The target is a DUF2267 domain-containing protein from Thermaerobacter.

Target sequence: MRAREIYQEVQQRGRLGSLEEAATVTRMTLQSLAEVLGRQAAEALAAALPPELAAELGRAPDRPDPLIDREVFVGRLVNHMDTEYGYDQTVGGLDLVSAYMDDDAATRMQAVFAALKGHLDEGTRQAVRRALPPEIRHWWDGA

Starting minibinder sequence: MKTVKEVKKERKEALDEMEALVEKSDFPKDGFKRILEDAKEALEKIEEDPKQLSKLYWSNYLLRRYARKLKEEHGIDLDKYLAVLAQ

Here is the predicted structure of the unmutated complex.
């Protein structure tokens, strides 16, 4: 499995404007996954990935970070895509919380989950799924 | 009136103090530190790229959300440093 093939699938599923954006979305999703999976599950996932992507899982904490909720999990990606690419321009006048719960960011992360699930064997898919917190597992299952 | 240099220094010091306080705890802190790194990077670039102000606002929101749980679950109070970032 090559990283470019994963990026191409992420670009299509996530409706991203370029392969570079898809690579960024993929890498940042893996960074967030590492933190909620913890070291053991992150290493299992990394063993099944191309080296470029496996590296993003290398800083997984020994234990899953229980303080990361749904908004923190997706929020770094939302911030980056808004700042660097202008995808989710925040507009005043409504609710900053609703801007942080951007459905497009969830769709982009689910595009990464779908691409991963299509390339992982069943054992690895189940190891990741078991380690995920319930809210993130829901997104994983729906991808 | 504070200069840009003074504002950047104050905010960097607040970010560094928050990092120092969480470093002494035993919870998994890499996620929080990554948000701190995002904020520091945006702060460094702010004079060259005005869009980094938006990145600082997003990072501050995420830091506040995470910090609420740190206070509730671990007794770590970061409010005075977060207030510096909200100026």
């Amino acid at each position: 499995m090559r990283a470019r093939e994963i990026y191409q699938e992420v670009q299509q599923r996530g409706r991203l404007g370029s392969l570079e954006e898809a690579a960024t979305v993929t890498r940042m999703t893996l960074q967030s996954l590492a933190e909620v999976l913890g070291r053991q599950a992150a290493e299992a996932l990394a063993a099944a990935l191309p080296p470029e992507l496996a590296a993003e899982l290398g800083r997984a904490p020994d234990r899953p970070d229980p303080l990361i909720d749904r908004e923190v999990f997706v929020g770094r990606l939302v911030n980056h895509m808004d700042t660097e690419y202008g995808y989710d321009q925040t507009v005043g006048g409504l609710d900053l919380v609703s801007a942080y719960m951007d459905d497009d960011a969830a769709t982009r992360m689910q595009a990464v989950f779908a691409a991963l699930k299509g390339h992982l064997d069943e054992g690895t898919r189940q190891a990741v799924r078991r380690a995920l917190p319930p809210e993130i597992r829901h997104w994983w299952d729906g991808a | 009136m504070k200069t840009v240099k003074e504002v950047k220094k104050e905010r960097k010091e607040a970010l560094d103090e928050m990092e120092a306080l969480v470093e002494k705890s035993d919870f998994p802190k890499d996620g929080f530190k990554r948000i701190l790194e995002d904020a520091k990077e945006a702060l460094e670039k702010i004079e060259e790229d005005p869009k980094q102000l938006s990145k600082l606002y997003w990072s501050n929101y995420l830091l506040r959300r995470y910090a609420r749980k740190l206070k509730e679950e671990h007794g770590i109070d970061l409010d005075k440093y977060l207030a510096v970032l909200a100026q």

All structures and binding outcomes described here were computed, and none was measured.

The first design combined G31→K in the binder's second helix with R65→K in its third. G31 had only grazed the target's E35 and D65, while R65 had formed salt bridges with the target's D69 and E71. Predicted binding got worse, and the starting sequence remained the baseline. No reliable pose emerged. Lysine may have crowded position 31 or bridged the two acids less well than arginine.

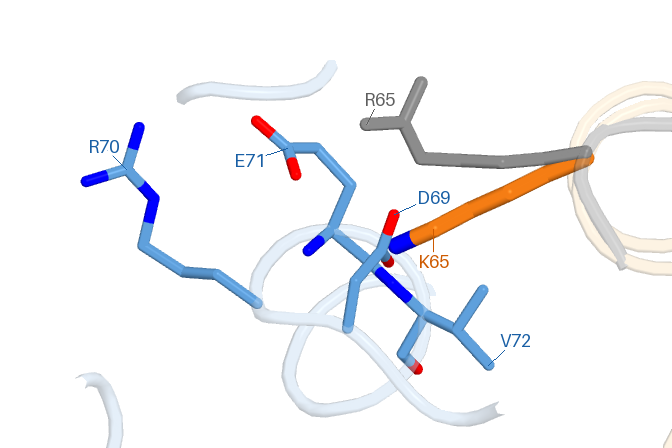
R65→K beside the target's D69, E71 and V72, with the old side chain gray, the new one orange and target residues blue. Throughout, dashed lines are the polar contacts of just the one model drawn; the text goes by what most predictions agree on, which may be fewer bonds.

Q52→F and K55→M both lay in the third helix. Q52 had brushed the target's T83 and E84, and K55 had rested against its N79 and T83. The pair seemed to favor the modelled complex and became the baseline. M55 kept a backbone hydrogen bond to N79, F52 made no lasting contact, and the binder's K51 settled against T83. Better local packing was one possible reason.

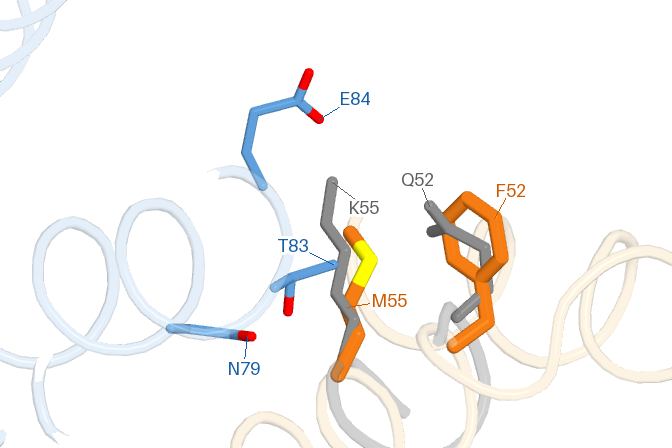
Q52→F and K55→M near the target's N79, T83 and E84.

Next came F27→T, in a loop, and K51→T. F27 had leaned on the target's L67, and K51 had paired with the target's E84. Affinity was estimated to be far lower than the baseline's, and both were dropped. The binder had no dependable placement, perhaps because threonine supplied neither a broad nonpolar face nor a positive charge.

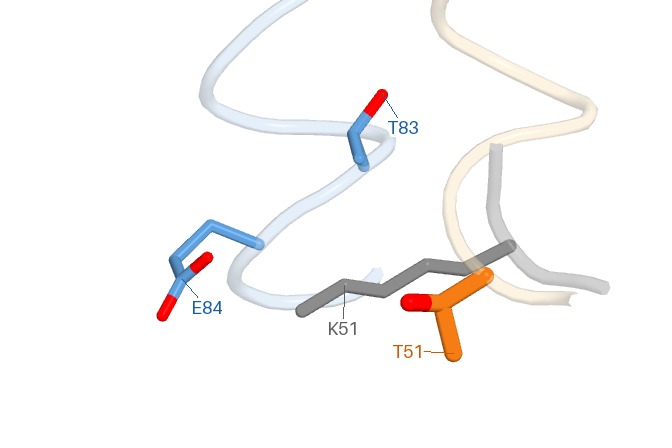
K51→T beside the target's T83 and E84.

Another design joined P28→K, R34→D and E73→I. The loop's P28 had lain along the target's P61, R63, D65 and P66. R34, in the second helix, had paired with the target's E35 near the like charges of R59 and R76, and E73, in the third, had touched the target's L67. Predicted binding persisted essentially unchanged, so the baseline stood. D34 bridged to both arginines and I73 met P66 and L67, but K28 lost its hold and polar contacts with the target's D82 and E84 disappeared. Gains and losses may have cancelled.

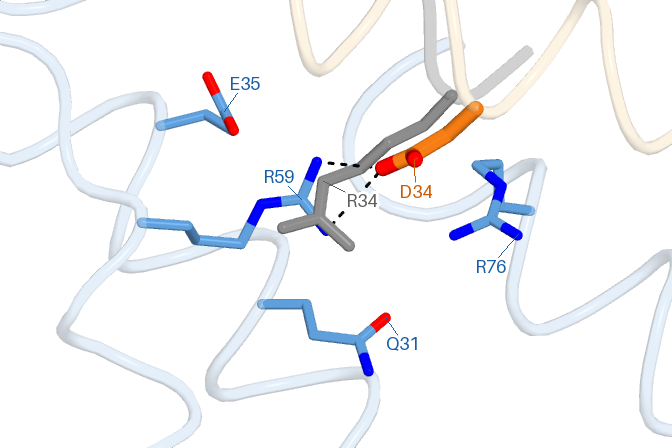
R34→D among the target's Q31, E35, R59 and R76.

K51→R and Y66→W altered the third helix. K51 had contacted the target's T83 and E84, while Y66 had hydrogen-bonded to its D65 and nestled against L67, I68 and V72. Computed binding got worse, and neither was kept. No trustworthy pose was found. Tryptophan's larger ring and missing hydroxyl may have fitted poorly, though R51 could also have contributed.

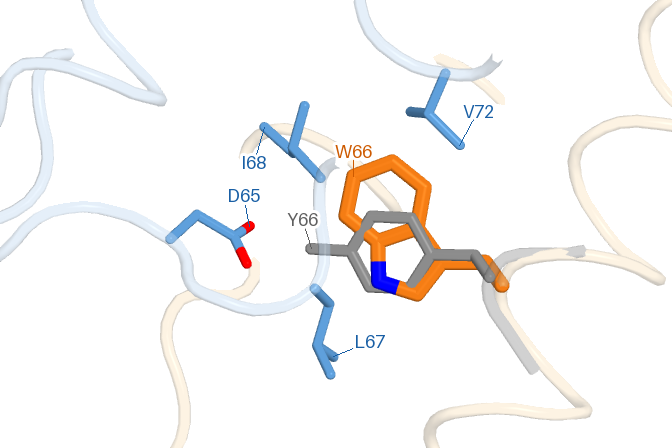
Y66→W beside the target's D65, L67, I68 and V72.

S54→T, E73→K and H74→R were made together in the same helix. S54 had hydrogen-bonded to the target's D82, and the other two had touched its L67. The trio appeared to favor the predicted complex and became the baseline. K73 stayed on L67, T54 and R74 made only glancing contacts, and the binder's D38 gained a hydrogen bond to the target's N79. Added positive charge may have suited the acidic surroundings of L67, but no mutation could be credited alone.

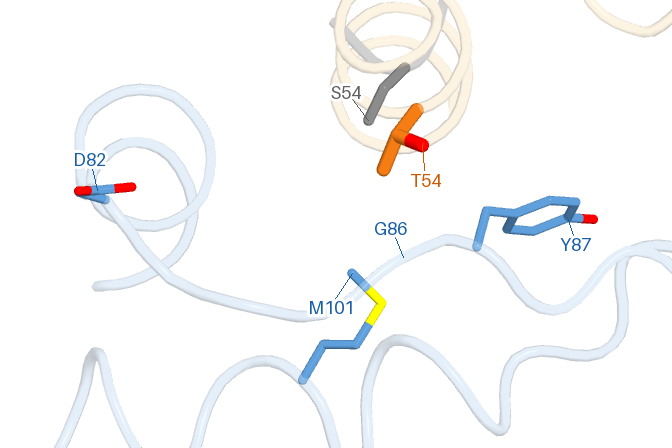
S54→T near the target's D82, G86 and Y87.

L62→Q changed a third-helix leucine that had lain against the target's G75 and R76. Affinity was estimated to be much lower, and leucine stayed. The model gave no convincing pose. Glycine leaves room on a helix surface for a nonpolar neighbor, and a polar amide probably filled that space poorly.

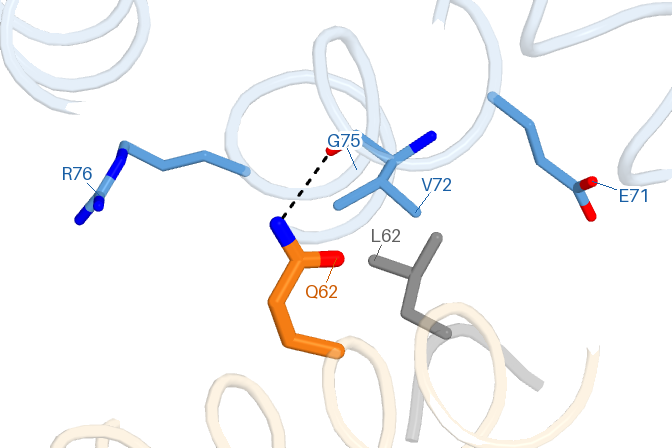
L62→Q facing the target's V72, G75 and R76.

V7→K was paired with D38→L. V7, in the first helix, had made no regular target contact. D38, in the second, had formed a salt bridge with the target's R76 and hydrogen bonds with its N79 and H80. Predicted binding deteriorated sharply, and the pair was discarded. No secure pose remained. Leucine could not supply those polar bonds, although K7 might also have disturbed the binder's fold.

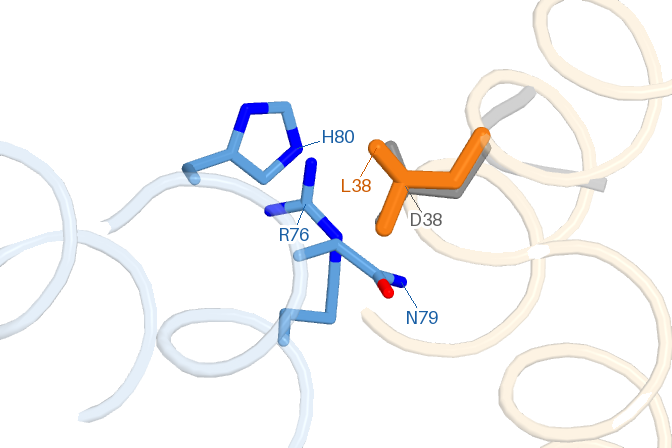
D38→L beside the target's R76, N79 and H80.

D30→P and Y66→N followed. D30, in the second helix, had sat near the like-charged E35 of the target, and Y66 had covered the target's D65, L67, I68 and V72. Modelled binding got much worse, leaving the baseline in place. The pose was uncertain. Proline may have distorted the backbone, and asparagine lacked tyrosine's packing surface.

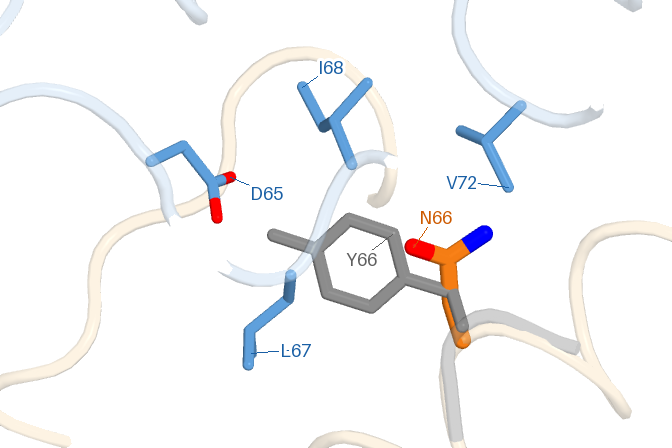
Y66→N beside the target's D65, L67, I68 and V72.

D30→E lengthened that same acid near the target's E35 by one methylene group. It seemed to favor the computed complex strongly and became the baseline. E30 formed a salt bridge with the target's R59, and the binder's E37 gained one too. The extra reach apparently traded an unfavorable neighbor for an oppositely charged partner.

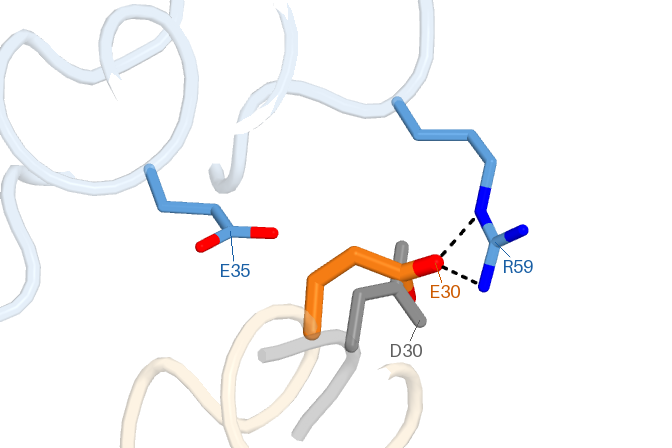
D30→E near the target's E35 and R59.

The next design carried E30→Y, Y66→G and K69→L. E30 had paired with the target's R59. In the third helix, Y66 had contacted the target's D65, L67 and I68, and K69 its L67 and D69. Estimated affinity fell far below the baseline's, and none was retained. No credible pose was obtained, plausibly because a salt bridge and an aromatic contact were removed together.

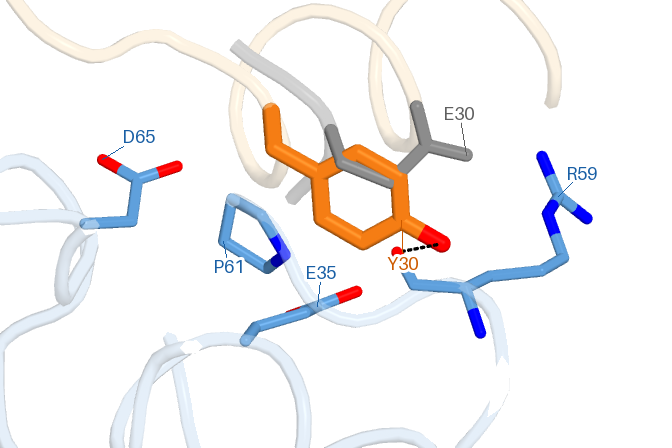
E30→Y near the target's E35, R59, P61 and D65.

R11→K, in the first helix, and S25→G, in a loop, replaced residues without persistent target contacts. Predicted binding held about level, and the baseline was kept. Neither new residue engaged the target, which probably explained the indifference.

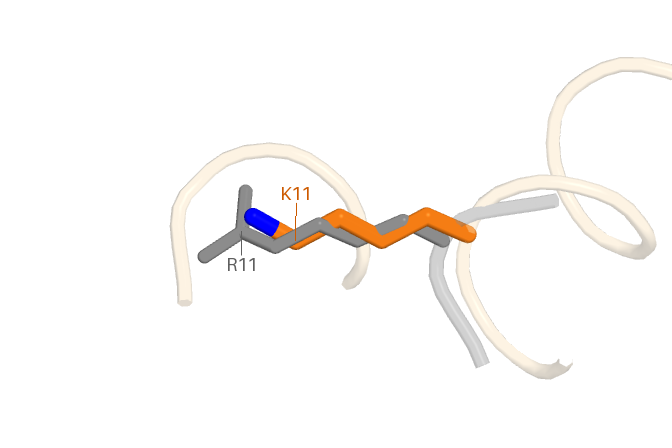
R11→K, with no target residue close enough to be drawn.

D38→Y, Y66→E and R74→K came next. D38 had bonded to the target's R76, N79 and H80, Y66 had lain on its D65, L67 and I68, and R74 had skimmed its P66. Computed binding got far worse, and the set was dropped. No reliable pose was found. Y38 could not replace the salt bridge, and E66 may have been repelled by D65.

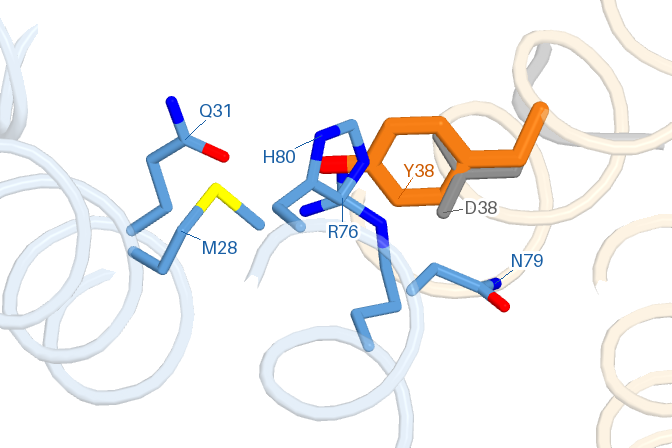
D38→Y near the target's R76, N79 and H80.

E30→D and T54→S restored two starting residues, alongside G31→A. E30 had bridged to the target's R59, T54 had touched its Y87, and G31 had lain close to its E35, D65 and I68. The combination seemed to disfavor the modelled complex strongly and was set aside. The pose became unreliable. D30 probably fell short of R59, but both restored residues had allowed a clear pose before, suggesting that even a methyl group crowded position 31.

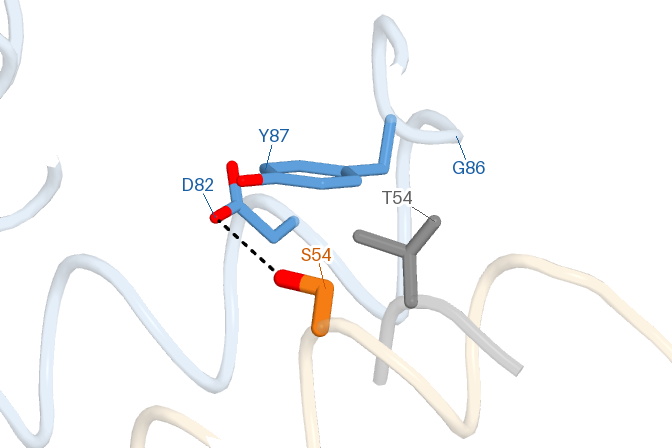
T54→S near the target's D82, G86 and Y87.

R34→Y was combined with Y61→K. R34 had hydrogen-bonded to the target's Q31 and paired with its E35. Y61, in the third helix, had hydrogen-bonded to the target's E71 and touched its L94. Affinity was estimated to be far lower, so the baseline stood. Y34 lay against Q31, E35, R59 and R76 without forming a salt bridge, K61 bonded to the target's S98, and the binder's W58 and Y66 each lost a packing contact. An uncharged ring may have suited the charged patch around position 34 poorly.

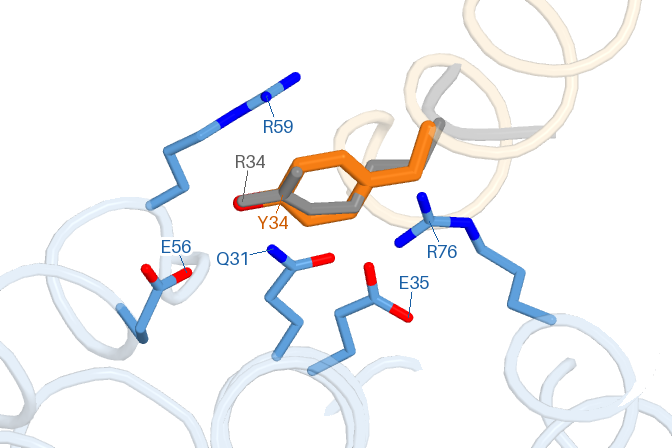
R34→Y among the target's Q31, E35, R59 and R76.

Y61→K was also tried with E48→K, in the second helix. Y61 had contacted the target's E71 and L94, whereas E48 had no consistent partner. Predicted binding improved, and both were kept. K61 again bonded to S98, K48 stayed clear, and the binder's K51 and T54 gained packing on the target's T83. The contacts did not clearly explain the gain, but the result pointed to Y34 as the likelier problem in the previous design.

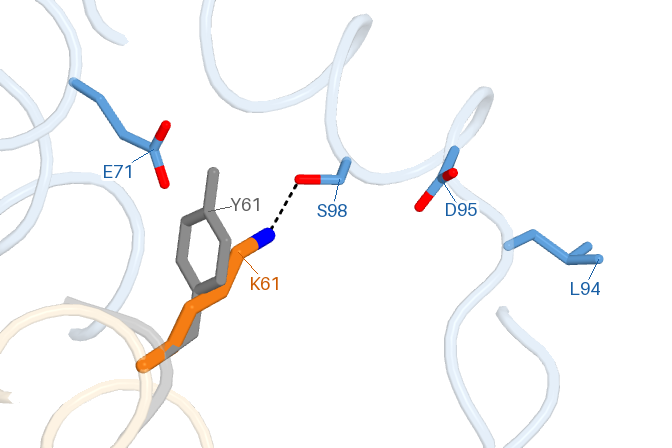
Y61→K near the target's E71, L94, D95 and S98.

This last design was the best overall, predicted to bind far better than the start. It carried D30→E, E48→K, Q52→F, S54→T, K55→M, Y61→K, E73→K and H74→R.

Final sequence: MKTVKEVKKERKEALDEMEALVEKSDFPKEGFKRILEDAKEALEKIEKDPKFLTMLYWSNKLLRRYARKLKEKRGIDLDKYLAVLAQ

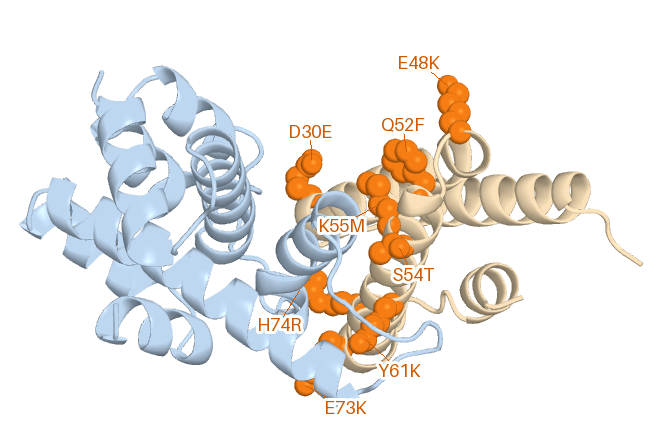
The final complex, with the target pale blue, the binder pale orange and side chains that differ from the start as orange spheres.

The predictions favored a binder with nonpolar packing at the center of its interface and matched charges around it. Single mutations gave the clearest evidence, supporting leucine at binder position 62 against the target's G75 and R76, and glutamate at 30 to reach the target's R59. The binder's W58, never varied, lay on the target's V78, N79 and D82, while Y66, K69, L70 and K73 gathered around the target's L67. Combined mutations more tentatively supported tyrosine at binder position 66, glycine at 31, a charged residue at 34, an acid at 38 for the target's R76, lysine at 51 for its E84, and arginine at 65 for its D69 and E71. The predictions argued against a polar amide at 62 and a shorter acid at 30, and, less certainly, against any side chain at 31, uncharged bulk at 34 or 38, and replacement of Y66.